User: The target is a response regulator receiver protein from Alphaproteobacteria, and the sequence shown may be only one domain of it. The binder is a 94-residue minibinder.

Target: MSSDAPDRILIVEDEDNIALALSHVLKREGMEVSRATDGEAGLKAIRDTRPDLVLLDVMLPTMSGYEVCQAVRADRELAGIKILIMTARGNAMEQRKGLALGADGFIAKPFDLSKLLERTRALLAGEAESSNA
Starting binder: SEDEEIEEEIKEILKEIFKLQRKKVKKLKKELEEEEDEEEKERKKKRLLTKFRKGFYVVMKMLLPPDFENREEIFKKYSKKFEKHYKKLKKELQ

Modelled complex:
């Protein structure tokens, strides 16, 4: 809400090295960062803290990233939260699935961190992604 | 330069990763003191160490853009640092 408060990012990622690298870079950019290590923990964190943006891995223990995205969009109070899906596949089929479930964007793994930051900032500024192959 | 800034960031991130891995090794050592099944002990050790190595190479690929000047040299430099660290962790688990 306030333009003076840092953007709050939740990383939902079960691989520690990736999450640590993402957290480091996002914090250096002035963001507040938290992490959940599986889908159920991620959904709970989303409900509890209402982050501005969620970096959401698809392949997660307990709940997939797609299931988390569906649950967030089904909850009226959470529906405005931005979701950037991180996926091992960047083909048009996977992108359409993510967008159909309500994700605001996606980035294919492997990605470099500059592309991640660009996408993150665009979504926080209100620029949703459409199809991207 | 931008490449110098990227390399400095790599150093900082790897320092934090190595610290995390040392903590996880210490935690696993303590947990294994109560485990009587030697095959299960070895399985847990191997699983953790495999995750560390795979995670390192995934992160390096993420941090080094394809057009980074001297990419192969930098990758080799930090792979050597990682492998030295990895050997120490392996020894600590023995």
């Amino acid at each position: 809400m306030s333009s003076d408060a840092p953007d709050r990012i939740l990383i939902v990622e079960d691989e520690d090295n990736i999450a640590l690298a993402l957290s480091h870079v996002l914090k250096r950019e002035g963001m507040e960062v938290s992490r959940a290590t599986d889908g159920e923990a991620g959904l709970k964190a989303i409900r509890d803290t209402r982050p501005d943006l969620v970096l959401l891995d698809v392949m997660l223990p307990t709940m997939s990233g797609y299931e988390v995205c569906q649950a967030v969009r089904a909850d009226r109070e959470l529906a405005g939260i931005k979701i950037l899906i991180m996926t091992a596949r960047g083909n048009a089929m996977e992108q359409r699935k993510g967008l159909a479930l309500g994700a605001d964007g996606f980035i294919a793994k492997p990605f470099d961190l500059s592309k991640l930051l660009e996408r993150t900032r665009a979504l926080l500024a209100g620029e949703a992604e459409s199809s991207n192959a | 330069s931008e490449d110098e800034e990227i390399e400095e960031e790599i150093k900082e991130i790897l320092k934090e990763i190595f610290k995390l891995q040392r903590k996880k090794v210490k935690k696993l050592k303590k947990e294994l003191e109560e485990e009587e099944d030697e095959e299960e002990k070895e399985r847990k050790k191997k699983r953790l160490l495999t995750k560390f190595r795979k995670g390192f190479y995934v992160v390096m690929k993420m941090l080094l853009p394809p057009d980074f000047e001297n990419r192969e040299e930098i990758f080799k430099k930090y792979s050597k640092k990682f492998e030295k660290h990895y050997k120490k962790l392996k020894k600590e688990l023995q």

Every structure and every outcome discussed here is computed, not measured, so what follows describes predictions about binding. The first mutant has arginine in place of Lys51, on the binder's second helix. How does it compare with the parent sequence?

Expert: The two come out level in the prediction, so the parent sequence stays as it is. Lys51 only grazes the target's Glu15 and Asn17, and Arg51 does the same. The likely reason is that the replacement keeps the positive charge and changes little else at a loose contact.

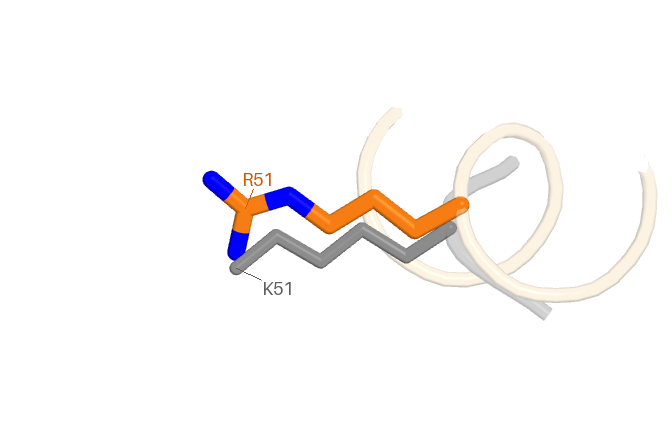
Arginine in place of the binder's Lys51, with no target residue close enough to be drawn. Each close-up shows one of several predicted models, with close polar atoms joined by dashes; the text goes by what most predictions agree on, which may be fewer bonds.

User: Next, lysine in place of Ile17, on the binder's first helix. What does that do?

Expert: It is predicted to bind worse, and the parent sequence is kept. Ile17 rests against the target's Asn17 and Leu20. Lys17 has no reliably modelled position, so neither contact can be counted on. A long, charged side chain probably suits this spot beside a leucine less well than a compact greasy one.

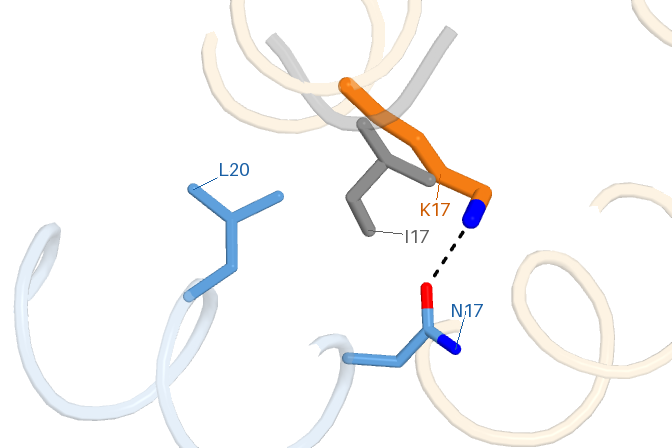
Lysine in place of the binder's Ile17, near the target's Asn17 and Leu20.

User: What if the side chain stays hydrophobic but becomes aromatic: phenylalanine in place of Ile17?

Expert: Predicted affinity decreases here too, so Ile17 remains. Phe17 still lies against the target's Asn17 but no longer reaches the target's Leu20. Being hydrophobic is evidently not enough at this position; the bulk of the aromatic ring may be what fits poorly.

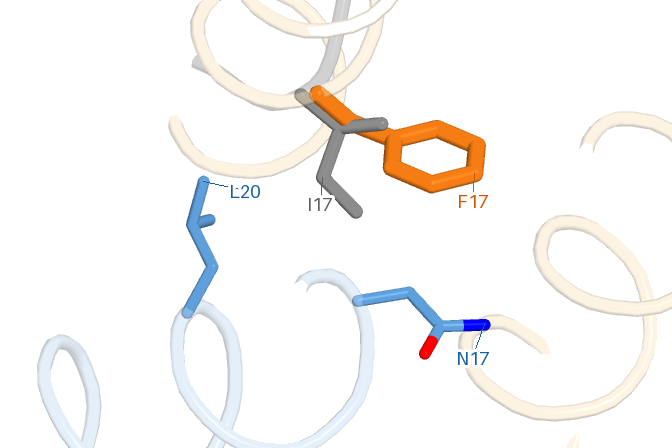
Phenylalanine in place of the binder's Ile17, near the target's Asn17 and Leu20.

User: Now proline in place of Glu38, on the second helix.

Expert: This mutant is predicted to bind about as well as the parent sequence, which does not change. Neither Glu38 nor Pro38 has a lasting contact with the target. Proline often disturbs helices, but no cost shows in this prediction, and the lack of contact probably explains why the interface is indifferent.

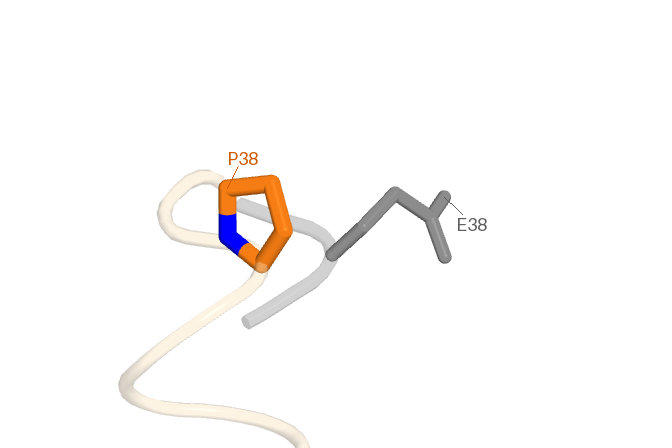
Proline in place of the binder's Glu38, with no target residue close enough to be drawn.

User: Back to the first helix, with leucine in place of Ile17.

Expert: It comes out ahead in the prediction, and Leu17 is carried forward into the parent sequence. The contacts do not explain why: Ile17 touches the target's Asn17 and Leu20, whereas Leu17 keeps only Asn17, just as Phe17 does. Leucine has the same size as isoleucine but a different shape, so a better fit is a reasonable guess and no more.

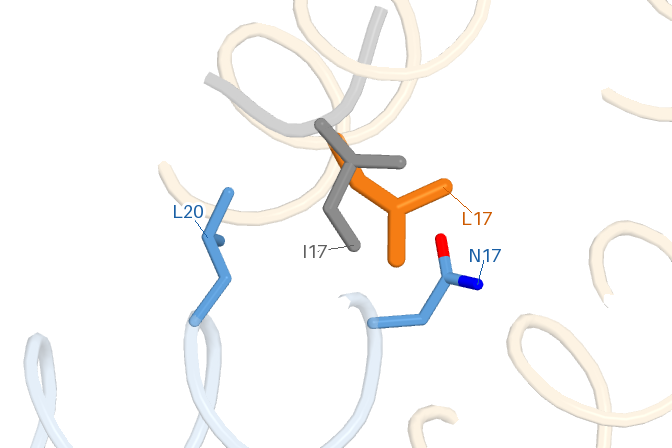
Leucine in place of the binder's Ile17, near the target's Asn17 and Leu20.

User: The next mutant carries three replacements: arginine in place of Leu17, phenylalanine in place of Met62 and valine in place of Leu63. The last two sit on the second helix.

Expert: Together they are predicted to diminish binding by a large margin, and none is kept. In the parent sequence, Leu17 lies on the target's Asn17, and Leu63 lightly touches the target's Val25. Met62 does more, covering the target's Ala21, Leu22 and Phe111 while its backbone hydrogen-bonds with the backbone of the target's Leu113. In the mutant, none of the three new residues is placed with confidence. Losing the Met62 contacts may matter most, but the replacements come as a set and the blame cannot be divided.

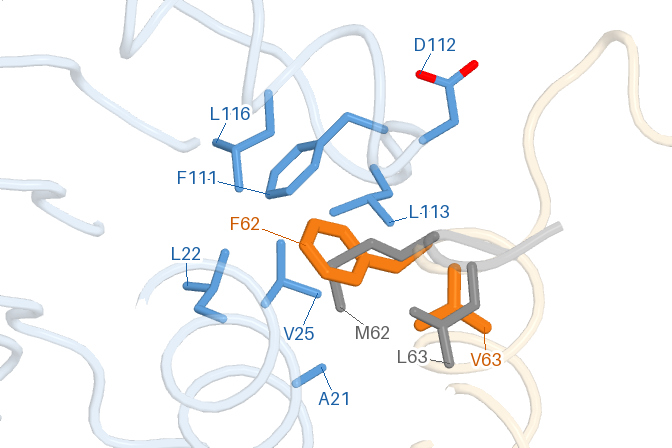
Phenylalanine in place of the binder's Met62 and valine in place of Leu63, near the target's Ala21, Leu22, Val25, Phe111, Asp112, Leu113 and Leu116.

User: Another triple: phenylalanine in place of Glu9 and glutamate in place of Lys24, both on the first helix, plus leucine in place of Met62.

Expert: This one also falls far behind in the prediction, and the parent sequence stands. Two of the sites look healthy. Glu9 touches the target's His24, while Phe9 reaches His24, Val25 and Arg28. Leu62 keeps the target's Ala21 and Phe111 and the backbone bond with Leu113, trading Leu22 for Asp112. The third site looks poor: Lys24 forms a salt bridge with the target's Asp16, and Glu24 puts a second negative charge near it. That repulsion is a plausible cause, though this mutant does not isolate it.

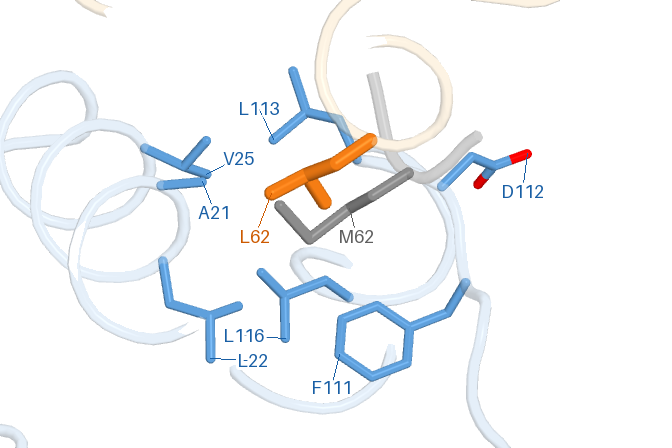
Leucine in place of the binder's Met62, near the target's Ala21, Leu22, Val25, Phe111, Asp112, Leu113 and Leu116.

User: What about position 9 alone, with leucine in place of Glu9?

Expert: This replacement is predicted to boost binding, and Leu9 joins the parent sequence. Glu9 lies against the target's His24; Leu9 lies instead against the target's Val25 and Arg28. Elsewhere, the binder's Glu12 gains a hydrogen bond to His24, while Met62 loses its contact with the target's Leu22. A greasy side chain probably makes better use of Val25 than a charged one does.

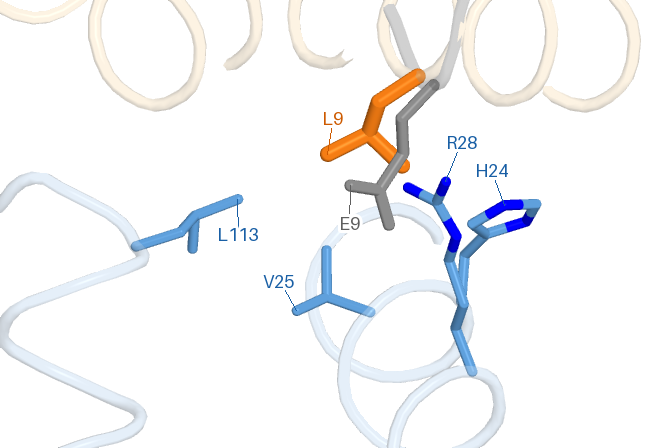
Leucine in place of the binder's Glu9, near the target's His24, Val25, Arg28 and Leu113.

User: The parent sequence has changed twice since arginine was first tried at position 51. Does arginine in place of Lys51 fare differently now?

Expert: No, predicted affinity is essentially unchanged, and Lys51 stays. Both side chains again just brush the target's Glu15 and Asn17. Met62 regains its contact with the target's Leu22, without any visible benefit. As before, swapping one positive charge for another at a loose contact seems to matter little.

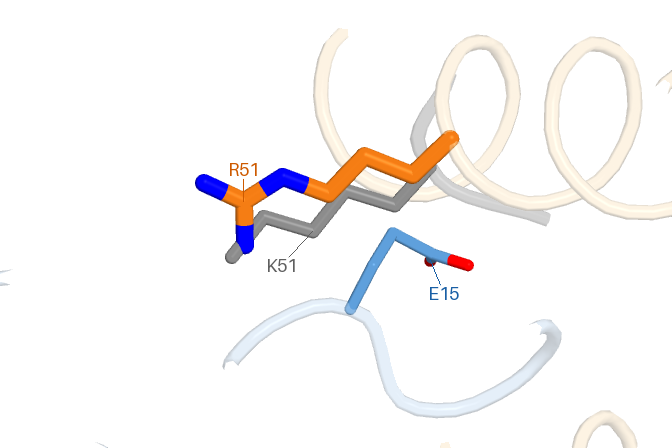
Arginine in place of the binder's Lys51 in the updated parent sequence, near the target's Glu15.

User: Then a much bigger change in size: tyrosine in place of Gly55, on the second helix.

Expert: It lands level with the parent sequence in the prediction, so Gly55 is retained. Gly55 hardly meets the target's Glu15 and Asn17, whereas Tyr55 lies firmly against both and against Ile18. There are other gains, including a salt bridge between the binder's Lys51 and the target's Glu15, but Val59 lets go of the target's Asn17. Why so much added contact brings no predicted gain is not clear from the contacts.

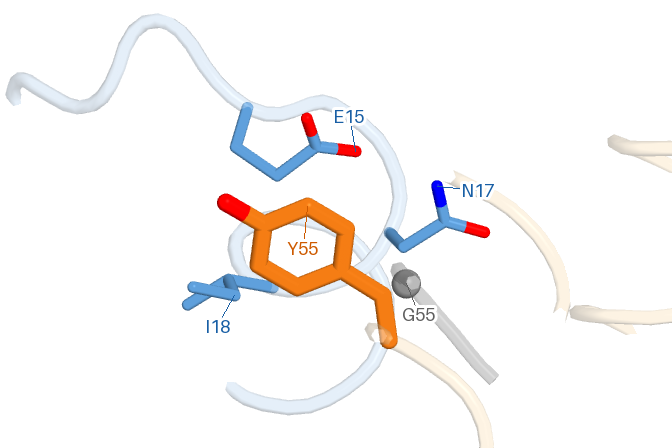
Tyrosine in place of the binder's Gly55, near the target's Glu15, Asn17 and Ile18.

User: At position 9, how does phenylalanine in place of Leu9 do?

Expert: The two are predicted to bind about equally well, and Leu9 stays. Phe9 keeps the target's Val25 and Arg28 and adds Leu113, and Met62 again touches Leu22. Against that, Glu12 loses its hydrogen bond to the target's His24. Gains and losses may offset each other; either way, this site appears to accept an aromatic ring as readily as leucine.

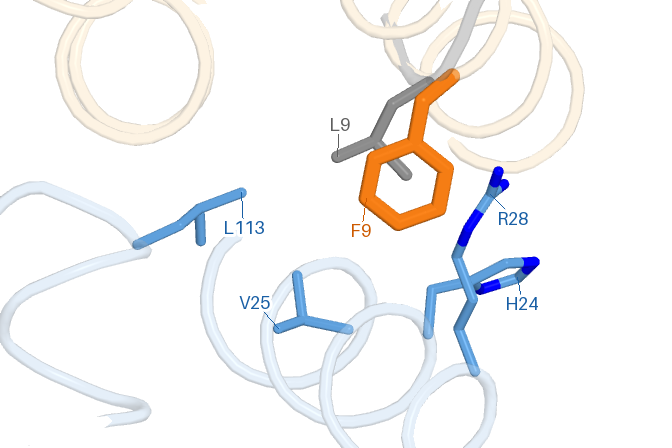
Phenylalanine in place of the binder's Leu9, near the target's His24, Val25, Arg28 and Leu113.

User: Another set of three: arginine in place of Glu2, valine in place of Ile13 and asparagine in place of Phe52. The first two are on the first helix, the third on the second.

Expert: The combination comes out ahead in the prediction, and all three replacements enter the parent sequence. The contacts offer little explanation. Position 2 has no steady target contact before or after. Val13 covers the target's Ala21 and His24 just as Ile13 does, and Asn52 skims the target's Asn17 as Phe52 does. Val59 even loses its contact with Asn17. Which replacement helps, or whether all do, remains open.

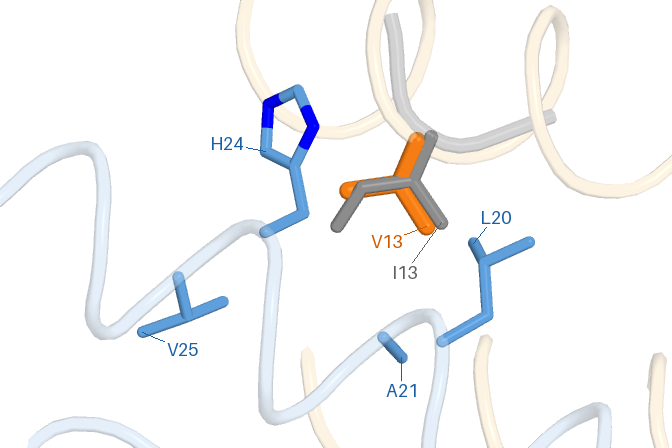
Valine in place of the binder's Ile13, near the target's Leu20, Ala21, His24 and Val25.

User: Now a single change at position 62: histidine in place of Met62.

Expert: It is predicted to bind far worse, so Met62 is kept. Met62 covers the target's Ala21, Leu22 and Phe111 and shares a backbone-to-backbone hydrogen bond with Leu113. His62 keeps Phe111 and picks up Pro110, but loses the rest. The binder's Gln21 also drops its hydrogen bond to the target's Asn17. A polar ring is probably a poor substitute for a flexible, greasy chain among these hydrophobic residues.

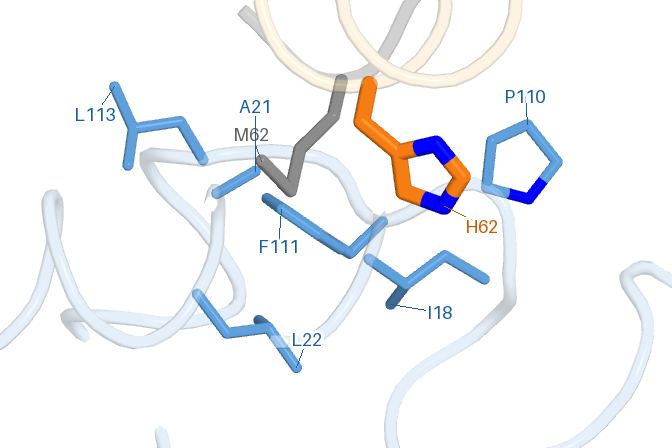
Histidine in place of the binder's Met62, near the target's Ile18, Ala21, Leu22, Pro110, Phe111 and Leu113.

User: And right next to it, glutamate in place of Lys61?

Expert: Predicted affinity holds steady, and Lys61 stays. Lys61 lies against the target's Pro110, and Glu61 has no steady contact at all. Even a reversal of charge passes without a visible penalty, which suggests that the Pro110 contact contributes little.

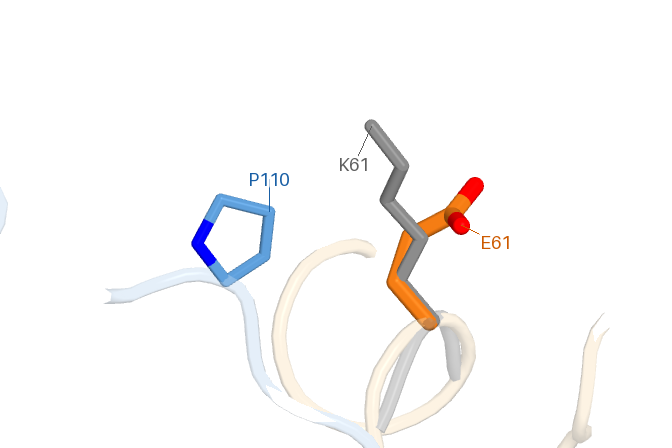
Glutamate in place of the binder's Lys61, near the target's Pro110.

User: What happens when position 9 is stripped back, with glycine in place of Leu9?

Expert: Predicted affinity decreases, and Leu9 remains. Leu9 covers the target's Val25 and Arg28; Gly9 merely skims Arg28. Val59 recovers its contact with the target's Asn17, but that does not make up the difference. With no side chain, glycine leaves Val25 uncovered, which probably accounts for the loss.

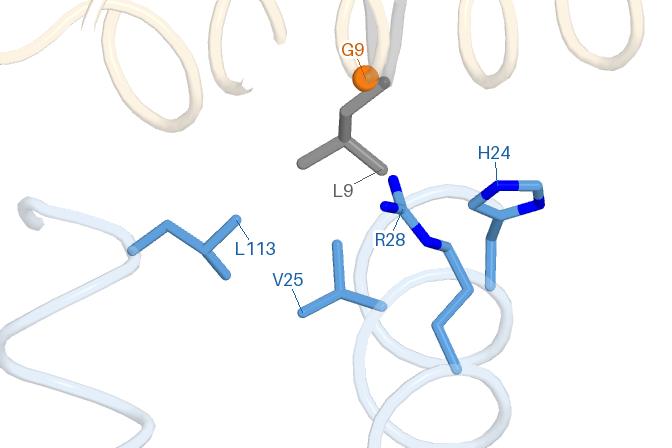
Glycine in place of the binder's Leu9, near the target's His24, Val25, Arg28 and Leu113.

User: One more triple: threonine in place of Glu16 and arginine in place of Gln21, on the first helix, with histidine in place of Asn52 on the second.

Expert: It trails the parent sequence by a wide margin in the prediction, and nothing is carried over. Glu16 touches the target's Leu20 and His24 and hydrogen-bonds to His24; the shorter Thr16 keeps the touch but not the bond. Arg21 keeps Gln21's hydrogen bond to the target's Asn17 and adds a salt bridge with Glu15. His52 loses the faint contact with Asn17. Beyond these sites, Glu12 also loses its hydrogen bond to His24. Weaker polar contact with His24 may be part of the cause, but the three replacements cannot be separated.

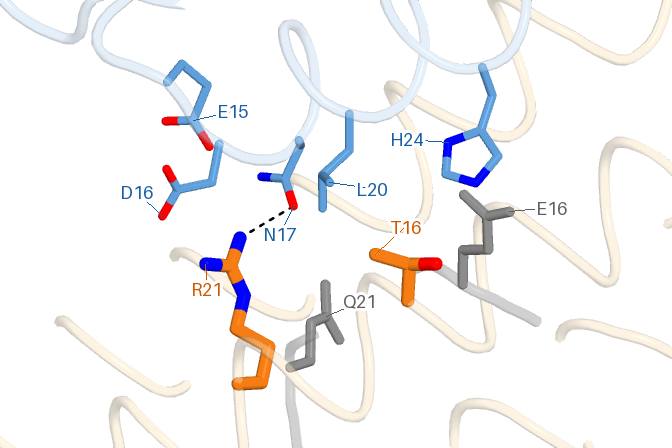
Threonine in place of the binder's Glu16 and arginine in place of Gln21, near the target's Glu15, Asp16, Asn17, Leu20 and His24.

User: So which sequence stands at the end, and what does it teach about this target?

Expert: The overall best is the parent sequence carrying Arg2, Leu9, Val13, Leu17 and Asn52, predicted to bind far better than the starting binder.

Final binder: SRDEEIEELIKEVLKELFKLQRKKVKKLKKELEEEEDEEEKERKKKRLLTKNRKGFYVVMKMLLPPDFENREEIFKKYSKKFEKHYKKLKKELQ

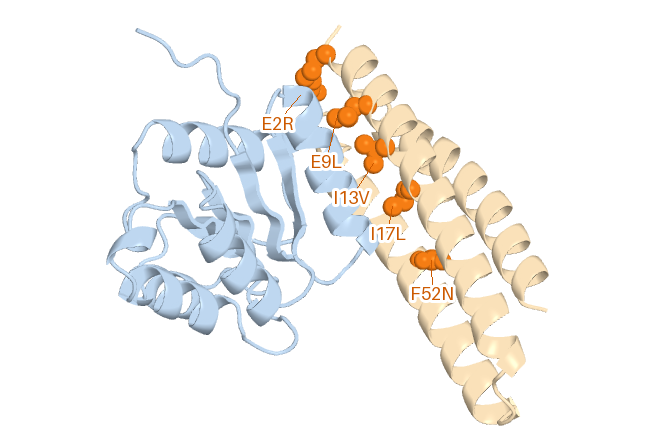
The whole final complex, with the target in pale blue, the binder in pale orange and the side chains that differ from the starting binder as orange spheres.

The predictions favor a binder whose two helices set greasy side chains against the target's helical surface, with charged and polar groups placed around them. Position 62 looks the most demanding. Methionine there covers the target's Ala21, Leu22 and Phe111, and histidine alone is very costly; leucine and phenylalanine appear only within losing sets, so their own effects are unknown.

Position 17 favors leucine over isoleucine, and both over phenylalanine or lysine. Position 9 wants a hydrophobic side chain over the target's Val25 and Arg28: leucine and phenylalanine are about equal, while glutamate and glycine do worse. At position 13, valine keeps the contacts with Ala21 and His24, though its own share of the gain is untested.

Polar partners also have a place. Glu12 and Glu16 meet the target's His24, Gln21 meets Asn17, and Lys24 pairs with Asp16. It seems wise to keep Glu16 and to avoid a negative charge at position 24, but both hints come from combined replacements. Positions 38, 51, 55 and 61 tolerate the changes tried. Tyr55 is the useful caution: more contact does not by itself mean stronger predicted binding.